# Mutating a minibinder against a DksA C4-type domain-containing protein

Target, from Bacillaceae: MKIVYGLMTDTGSGNEFLYDLGVWETEESANEYLANKLPHSTGIWVEKIEINDASPEQLIPITEKMIECSQCGIEYSPEDIHVIEGLEVCLDCEPAFKQNLTG

Starting binder: SEEEEEEEYYVAEVSFYVRDENGELKELDFRWLVKPKGGRPTIKLYITEEGLEYLLKLGKEGRPPRGYRRRPRYRRYRYRRRRRQ

This is the structural model for those sequences.
Amino acid sequence: MKIVYGLMTDTGSGNEFLYDLGVWETEESANEYLANKLPHSTGIWVEKIEINDASPEQLIPITEKMIECSQCGIEYSPEDIHVIEGLEVCLDCEPAFKQNLTG
Amino acid sequence: SEEEEEEEYYVAEVSFYVRDENGELKELDFRWLVKPKGGRPTIKLYITEEGLEYLLKLGKEGRPPRGYRRRPRYRRYRYRRRRRQ
Repeated sequence: MKIVYGLMTDTGSGNEFLYDLGVWETEESANEYLANKLPHSTGIWVEKIEINDASPEQLIPITEKMIECSQCGIEYSPEDIHVIEGLEVCLDCEPAFKQNLTG
Repeated sequence: SEEEEEEEYYVAEVSFYVRDENGELKELDFRWLVKPKGGRPTIKLYITEEGLEYLLKLGKEGRPPRGYRRRPRYRRYRYRRRRRQ
């Protein structure tokens, strides 16, 4: 199968593939999941995903010093890390981290 | 022509270790390309048969199989076509 369907969201910083929800063989199945399992969600849509359309060896890493997010442990480029209160925090963790600072 | 196009993509690289029914660890690796800005996102999934089966099963069952252990790593890549001779 060359095509599957997955769920996407726009976080304001870019479009993200919600890989942790899975994929579906048909658009109808993905739409059913979205309607039944995520009825309160907004900004999530079904997108066609192409399987193995291009060789991974054609991708060239942008070589940068990676920085580990203090909150999630995932390594990011410096552009995706902010230093807040002396801690390196990635853009994904920043909202929750900032909320906890008011405590 | 075969002049390389340099487009920046965010590439999520995900490695999972799951336990099969025999308790053995299997590594599931997959990647996807997300155009970093502008336009409709283009998403392409580079995945093994086992990884695809995992994602299809996850969609059907609504939760990860047992043994999910690794956090995804996000790396930035430039897309480049194969070098010509």

All structures and binding effects here come from calculation, not experiment.

## Design 1: R71Y and R80H

Binder Arg71 hydrogen-bonds to the backbone of target Cys72, while Arg80 pairs backbones with target Gln58 and touches Ile60. How do tyrosine and histidine compare?

Prediction: The pair is neutral, so the starting binder remains the reference, the best design so far. The pose shifts and neither new residue keeps a steady contact, suggesting that these arginine contacts are dispensable.

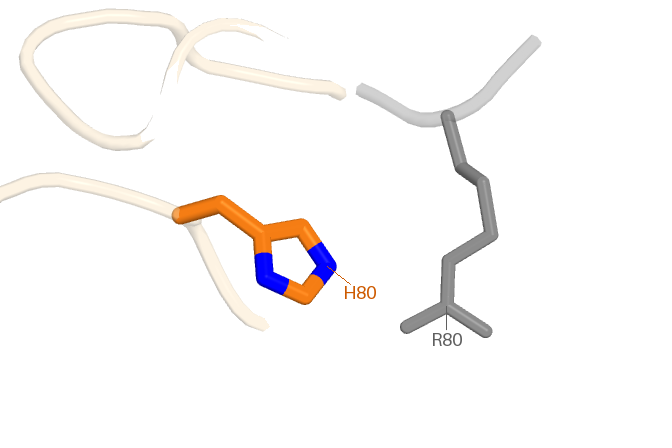
R80H, with the old binder overlaid on the new pose and the old side chain gray, the new orange; target residues, blue in close-ups, are too distant to appear. Only one of the repeated predictions is pictured each time, with dashes for its possible hydrogen bonds; some don't hold up in repeat predictions, and the text doesn't count them.

## Design 2: L55V and L58Y

In the binder's helix, Leu55 packs against target Val23 and hydrogen-bonds to its backbone; Leu58 lies against target Asp20, Leu21 and Gly22. What do valine and tyrosine do here?

Prediction: The calculation strongly disfavors them and finds no reliable pose. Valine is shorter and less suited to helices, and tyrosine is bulkier, so either could spoil the fit.

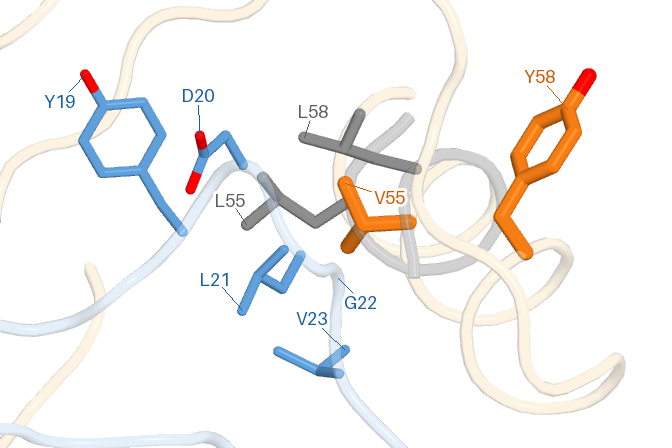
L55V and L58Y beside target residues Tyr19 to Val23.

## Design 3: Y46F

Binder Tyr46 rests against target Asn52, Ala54, Ser55 and Pro56. What happens without its hydroxyl?

Prediction: The design ranks better and becomes the reference. Phe46 packs against target Asn52 and Leu59, and binder Lys44 gains a salt bridge to target Glu50. A fully nonpolar ring probably settles more easily beside the leucine.

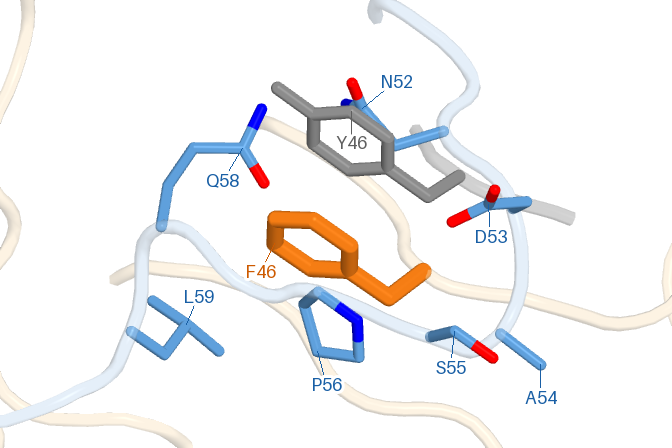
Y46F among target residues Asn52 to Pro56, Gln58 and Leu59.

## Design 4: L45M

Binder Leu45 touches target Ile49 and Ile51, and its backbone bonds to Glu50 and Asn52. How does methionine fare?

Prediction: The mutation is neutral and is not kept. Met45 preserves these contacts and reaches target Phe17, while binder Phe30 loses target Tyr19. Either hydrophobic chain appears to serve.

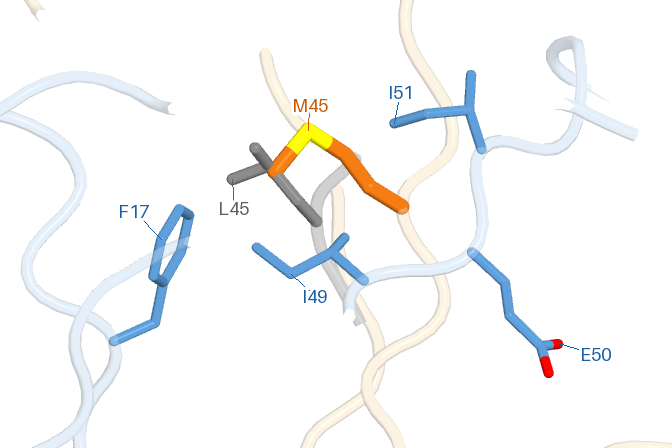
L45M with target Phe17, Ile49, Glu50 and Ile51.

## Design 5: E6M and L52E

Binder Glu6 has no steady partner, and Leu52 touches target Lys2 and Ile51. What follows from removing one charge and adding another?

Prediction: The ranking hardly moves, and the reference stays. Met6 meets target Ile60; Glu52 retains both contacts and forms a salt bridge with Lys2. The cost of shielding a charge from water may offset these gains.

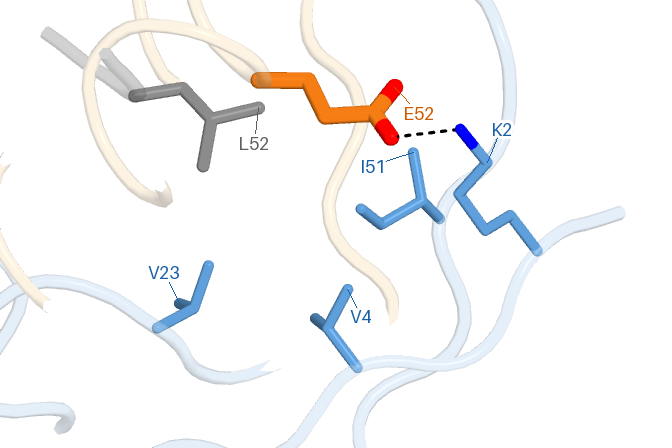
L52E near target Lys2, Val4, Val23 and Ile51.

## Design 6: R80V

Binder Arg80 holds target Gln58 through a backbone hydrogen bond. What does valine change?

Prediction: The calculation is indifferent, leaving the reference in place. Val80 makes the same bond, which needs no arginine side chain.

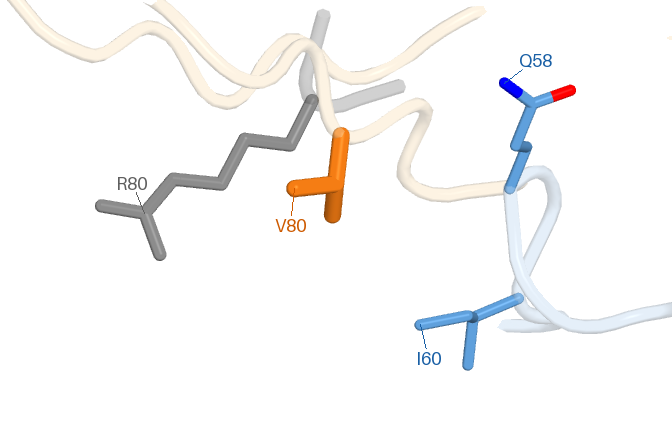
R80V near target Gln58 and Ile60, with the old binder overlaid on the new pose.

## Design 7: F30L and W32Y

Binder Phe30 touches target Tyr19, and Trp32 spans target Phe17 and Tyr19. How do smaller side chains compare?

Prediction: Together they are neutral and are not adopted. Leu30 keeps Tyr19, while Tyr32 touches only Phe17. This aromatic patch seems to tolerate somewhat smaller partners.

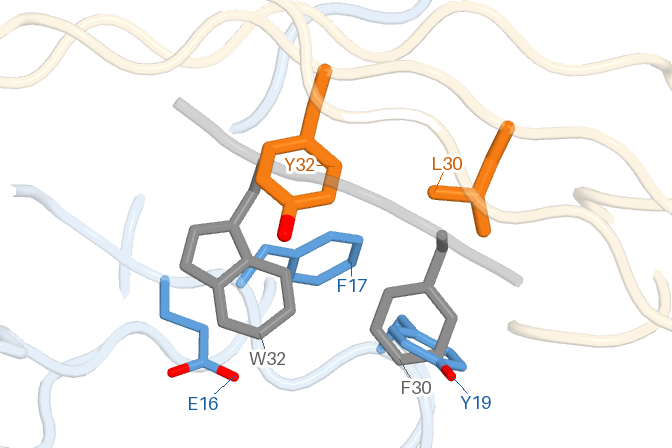
W32Y and F30L facing target Glu16, Phe17 and Tyr19.

## Design 8: P64Y

Pro64, in a binder loop, grazes target Tyr33. What is the effect of an aromatic ring here?

Prediction: The design ranks level with the reference, which stands. Tyr64 lies against target Lys37, a contact that apparently adds little.

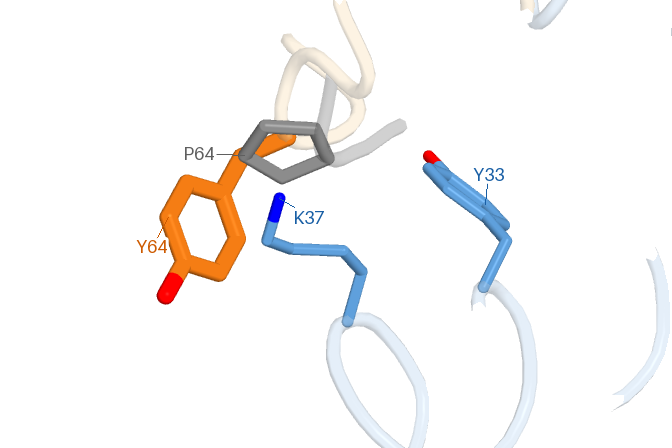
P64Y near target Tyr33 and Lys37, with the old binder overlaid on the new pose.

## Design 9: I47L and R78H

Binder Ile47 packs against target Ile51 and pairs backbones with Asn52; Arg78 brushes target Gln58 to Ile60, and Ile62. How do leucine and histidine fare?

Prediction: The pair is deleterious and is discarded. Leu47 still hydrogen-bonds to Asn52 but loses Ile51, and His78 rests on Ile62. Binder Phe46 and Tyr77 both leave target Leu59, which may explain the setback, though neither mutation can be singled out.

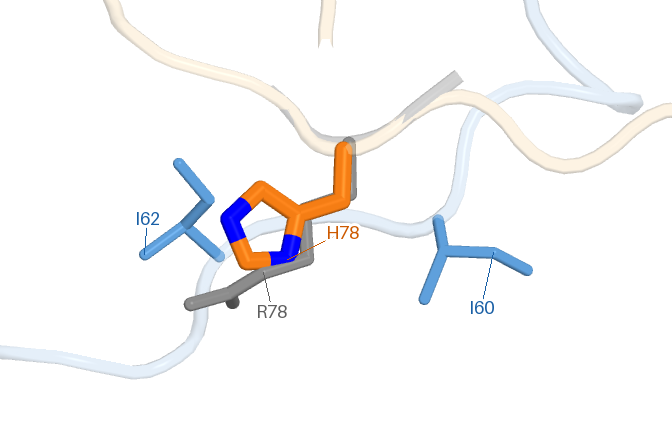
R78H near target Ile60 and Ile62, with the old binder overlaid on the new pose.

## Design 10: W32Y and R76H

Binder Trp32 covers target Phe17 and Tyr19, while Arg76 has no steady contact in the reference. What do tyrosine and histidine do together?

Prediction: The calculation favors this design, making it the reference. Tyr32 touches Phe17, His76 has no lasting partner, and binder Arg69 gains target Leu18. These contacts do not explain the improvement, and W32Y was part of a neutral pair in design 7, so credit remains unassigned.

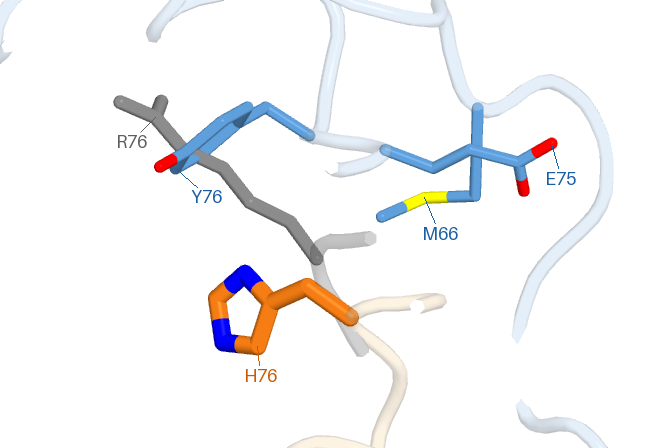
R76H near target Met66, Glu75 and Tyr76.

## Design 11: F30Y and R69Y

Binder Phe30 touches target Phe17 and Tyr19; Arg69 runs along target Leu18 to Asp20, forming a salt bridge with the aspartate. How do two tyrosines compare?

Prediction: They rank worse and are dropped. Tyr30 keeps only Tyr19, and Tyr69 has no steady contact. The lost salt bridge is a plausible cause, but the added hydroxyl at position 30 could also matter.

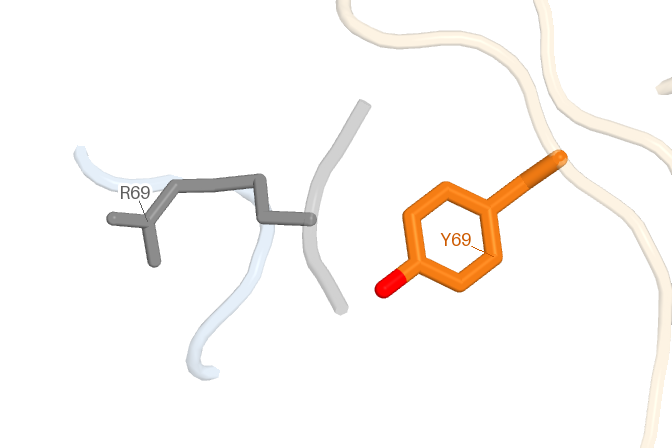
R69Y, with the old binder overlaid on the new pose and no target residue near enough to draw.

## Design 12: R70N and R75M

Binder Arg70 has a backbone hydrogen bond with target Tyr19, and Arg75 has no regular partner. What happens when both lose their charge?

Prediction: The effect is neutral, and the reference is unchanged. Asn70 keeps the bond and Met75 stays unengaged, so neither charge seems essential.

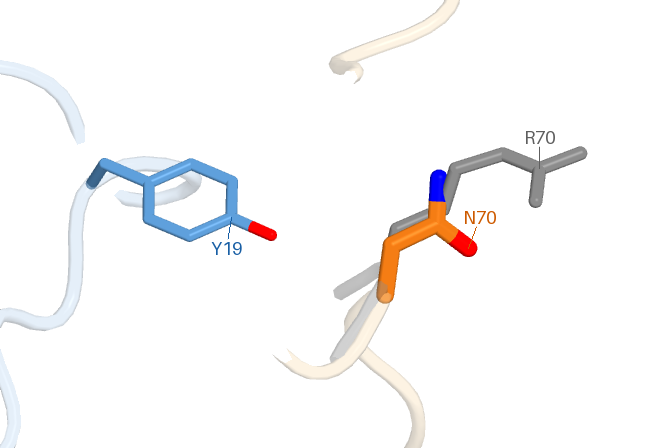
R70N beside target Tyr19.

## Design 13: P41M and I43V

Binder Pro41 just reaches target Glu47; Ile43 packs against target Met8 and Ile49 and pairs backbones with Glu50. How does this strand respond to methionine and valine?

Prediction: The pair is beneficial and enters the reference. Met41 still only grazes Glu47, while Val43 keeps the old contacts and adds a backbone bond to target Lys48. Proline lacks a backbone NH and valine suits strands, so either mutation could improve strand pairing.

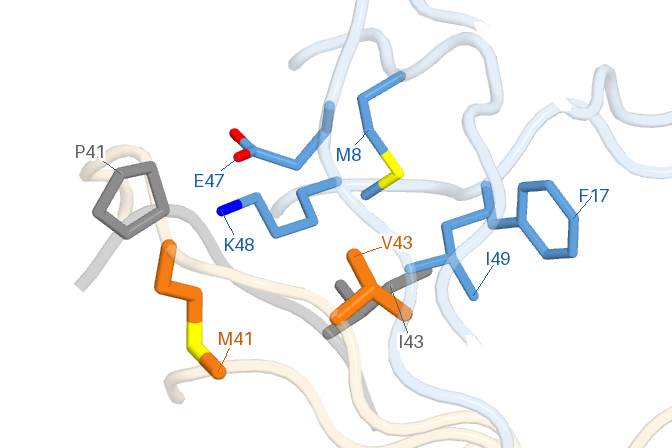
I43V and P41M with target Met8, Phe17 and Glu47 to Ile49.

## Design 14: V11I and G59M

Binder Val11 lightly touches target Leu59, and helical Gly59 makes a backbone hydrogen bond to target Trp24. What do larger side chains do?

Prediction: The design ranks far worse and is set aside. Ile11 packs against Leu59 and Met59 against Trp24, but the glycine's bond disappears, as does that between binder Leu55 and target Val23. Methionine may push the helix away, although it was not tested alone.

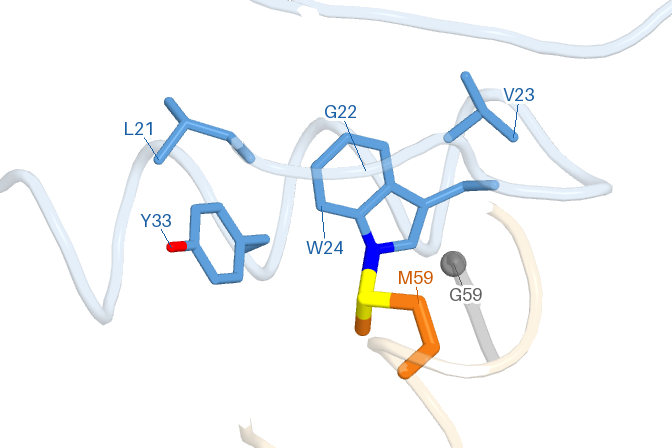
G59M with target Leu21 to Trp24 and Tyr33.

## Design 15: F30M

Binder Phe30 lies against target Phe17 and Tyr19. What happens when methionine replaces the ring?

Prediction: The calculation shows no real preference, so Phe30 stays. Met30 touches both residues, suggesting that hydrophobic contact suffices without aromaticity.

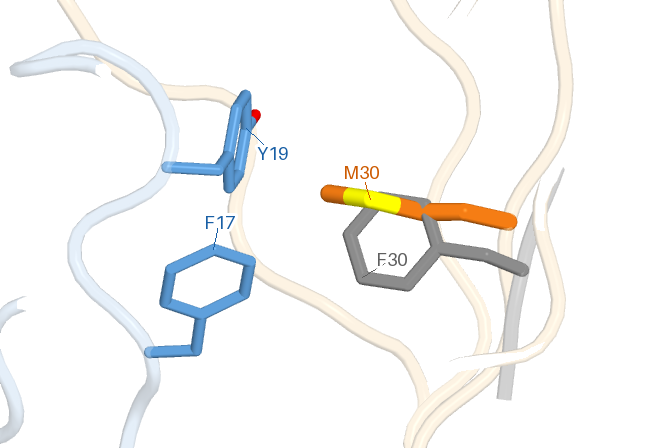
F30M against target Phe17 and Tyr19.

## Design 16: F16M, V34I, P36R and P72V

Binder Phe16 touches target Tyr19 and Asp20. Val34 and Pro36 skim target Asn15 and Ser13 respectively, and Pro72 has no steady contact. How do these mutations fare together?

Prediction: They are favored and carried forward. In a shifted pose, Met16 keeps Tyr19, Ile34 packs against target Met8, Asn15 and Glu16, Arg36 hydrogen-bonds to Asn15, and Val72 grazes Tyr19. Fuller coverage around Asn15 and removing two strand prolines may help, but no mutation is isolated.

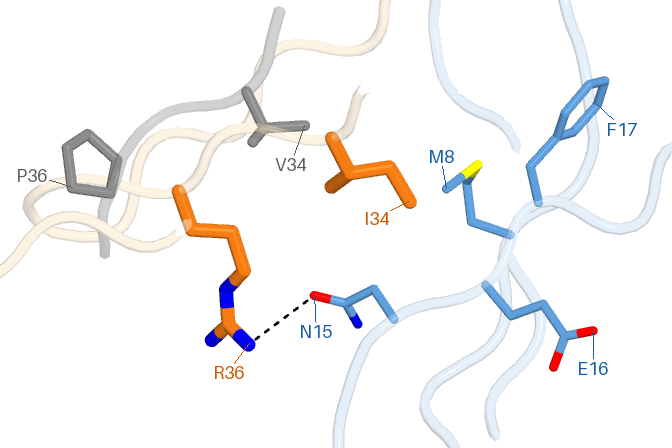
V34I and P36R with target Met8, Asn15, Glu16 and Phe17.

## The best design

Design 16 ranks far better than the start, with a confidently predicted interface. It carries F16M, W32Y, V34I, P36R, P41M, I43V, Y46F, P72V and R76H.

Final binder: SEEEEEEEYYVAEVSMYVRDENGELKELDFRYLIKRKGGRMTVKLFITEEGLEYLLKLGKEGRPPRGYRRRVRYRHYRYRRRRRQ

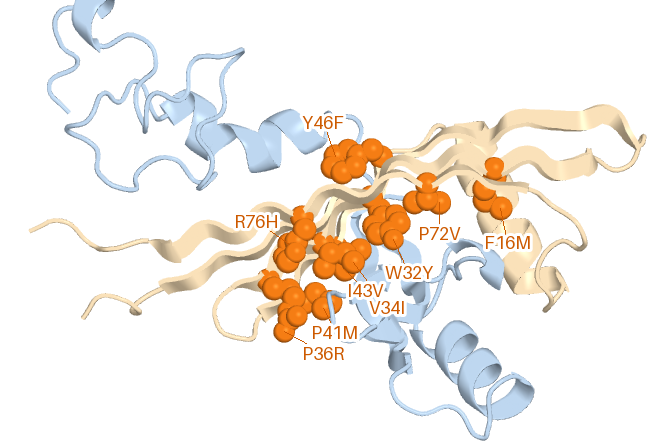
The final complex, with the target pale blue, the binder pale orange and the mutated side chains as orange spheres.

## What the predictions favor against this target

The predictions favor a binder strand paired with target Glu50 and Asn52, with valine at binder position 43 against target Met8 and Ile49, and leucine or methionine at 45 against Ile51. Phenylalanine at 46, beside target Leu59, is the only gain traced to a single mutation.

Target Phe17 and Tyr19 suit hydrophobic partners: phenylalanine or methionine at binder position 30, supported by Met16 and Tyr32. Around target Asn15, the best model uses Ile34, Met41 and a hydrogen bond from Arg36, all introduced alongside other mutations.

Against target Asp20 to Trp24, the calculations favor leaving binder Leu55, Leu58 and Gly59 intact, since both designs that alter them rank far worse. Changing Ile47 with Arg78, or Phe30 with Arg69, also carries a predicted cost. The tested replacements of binder Arg70, Arg71, Arg75 and Arg80 matter little, and added contacts at 6, 52 and 64 bring no computed benefit.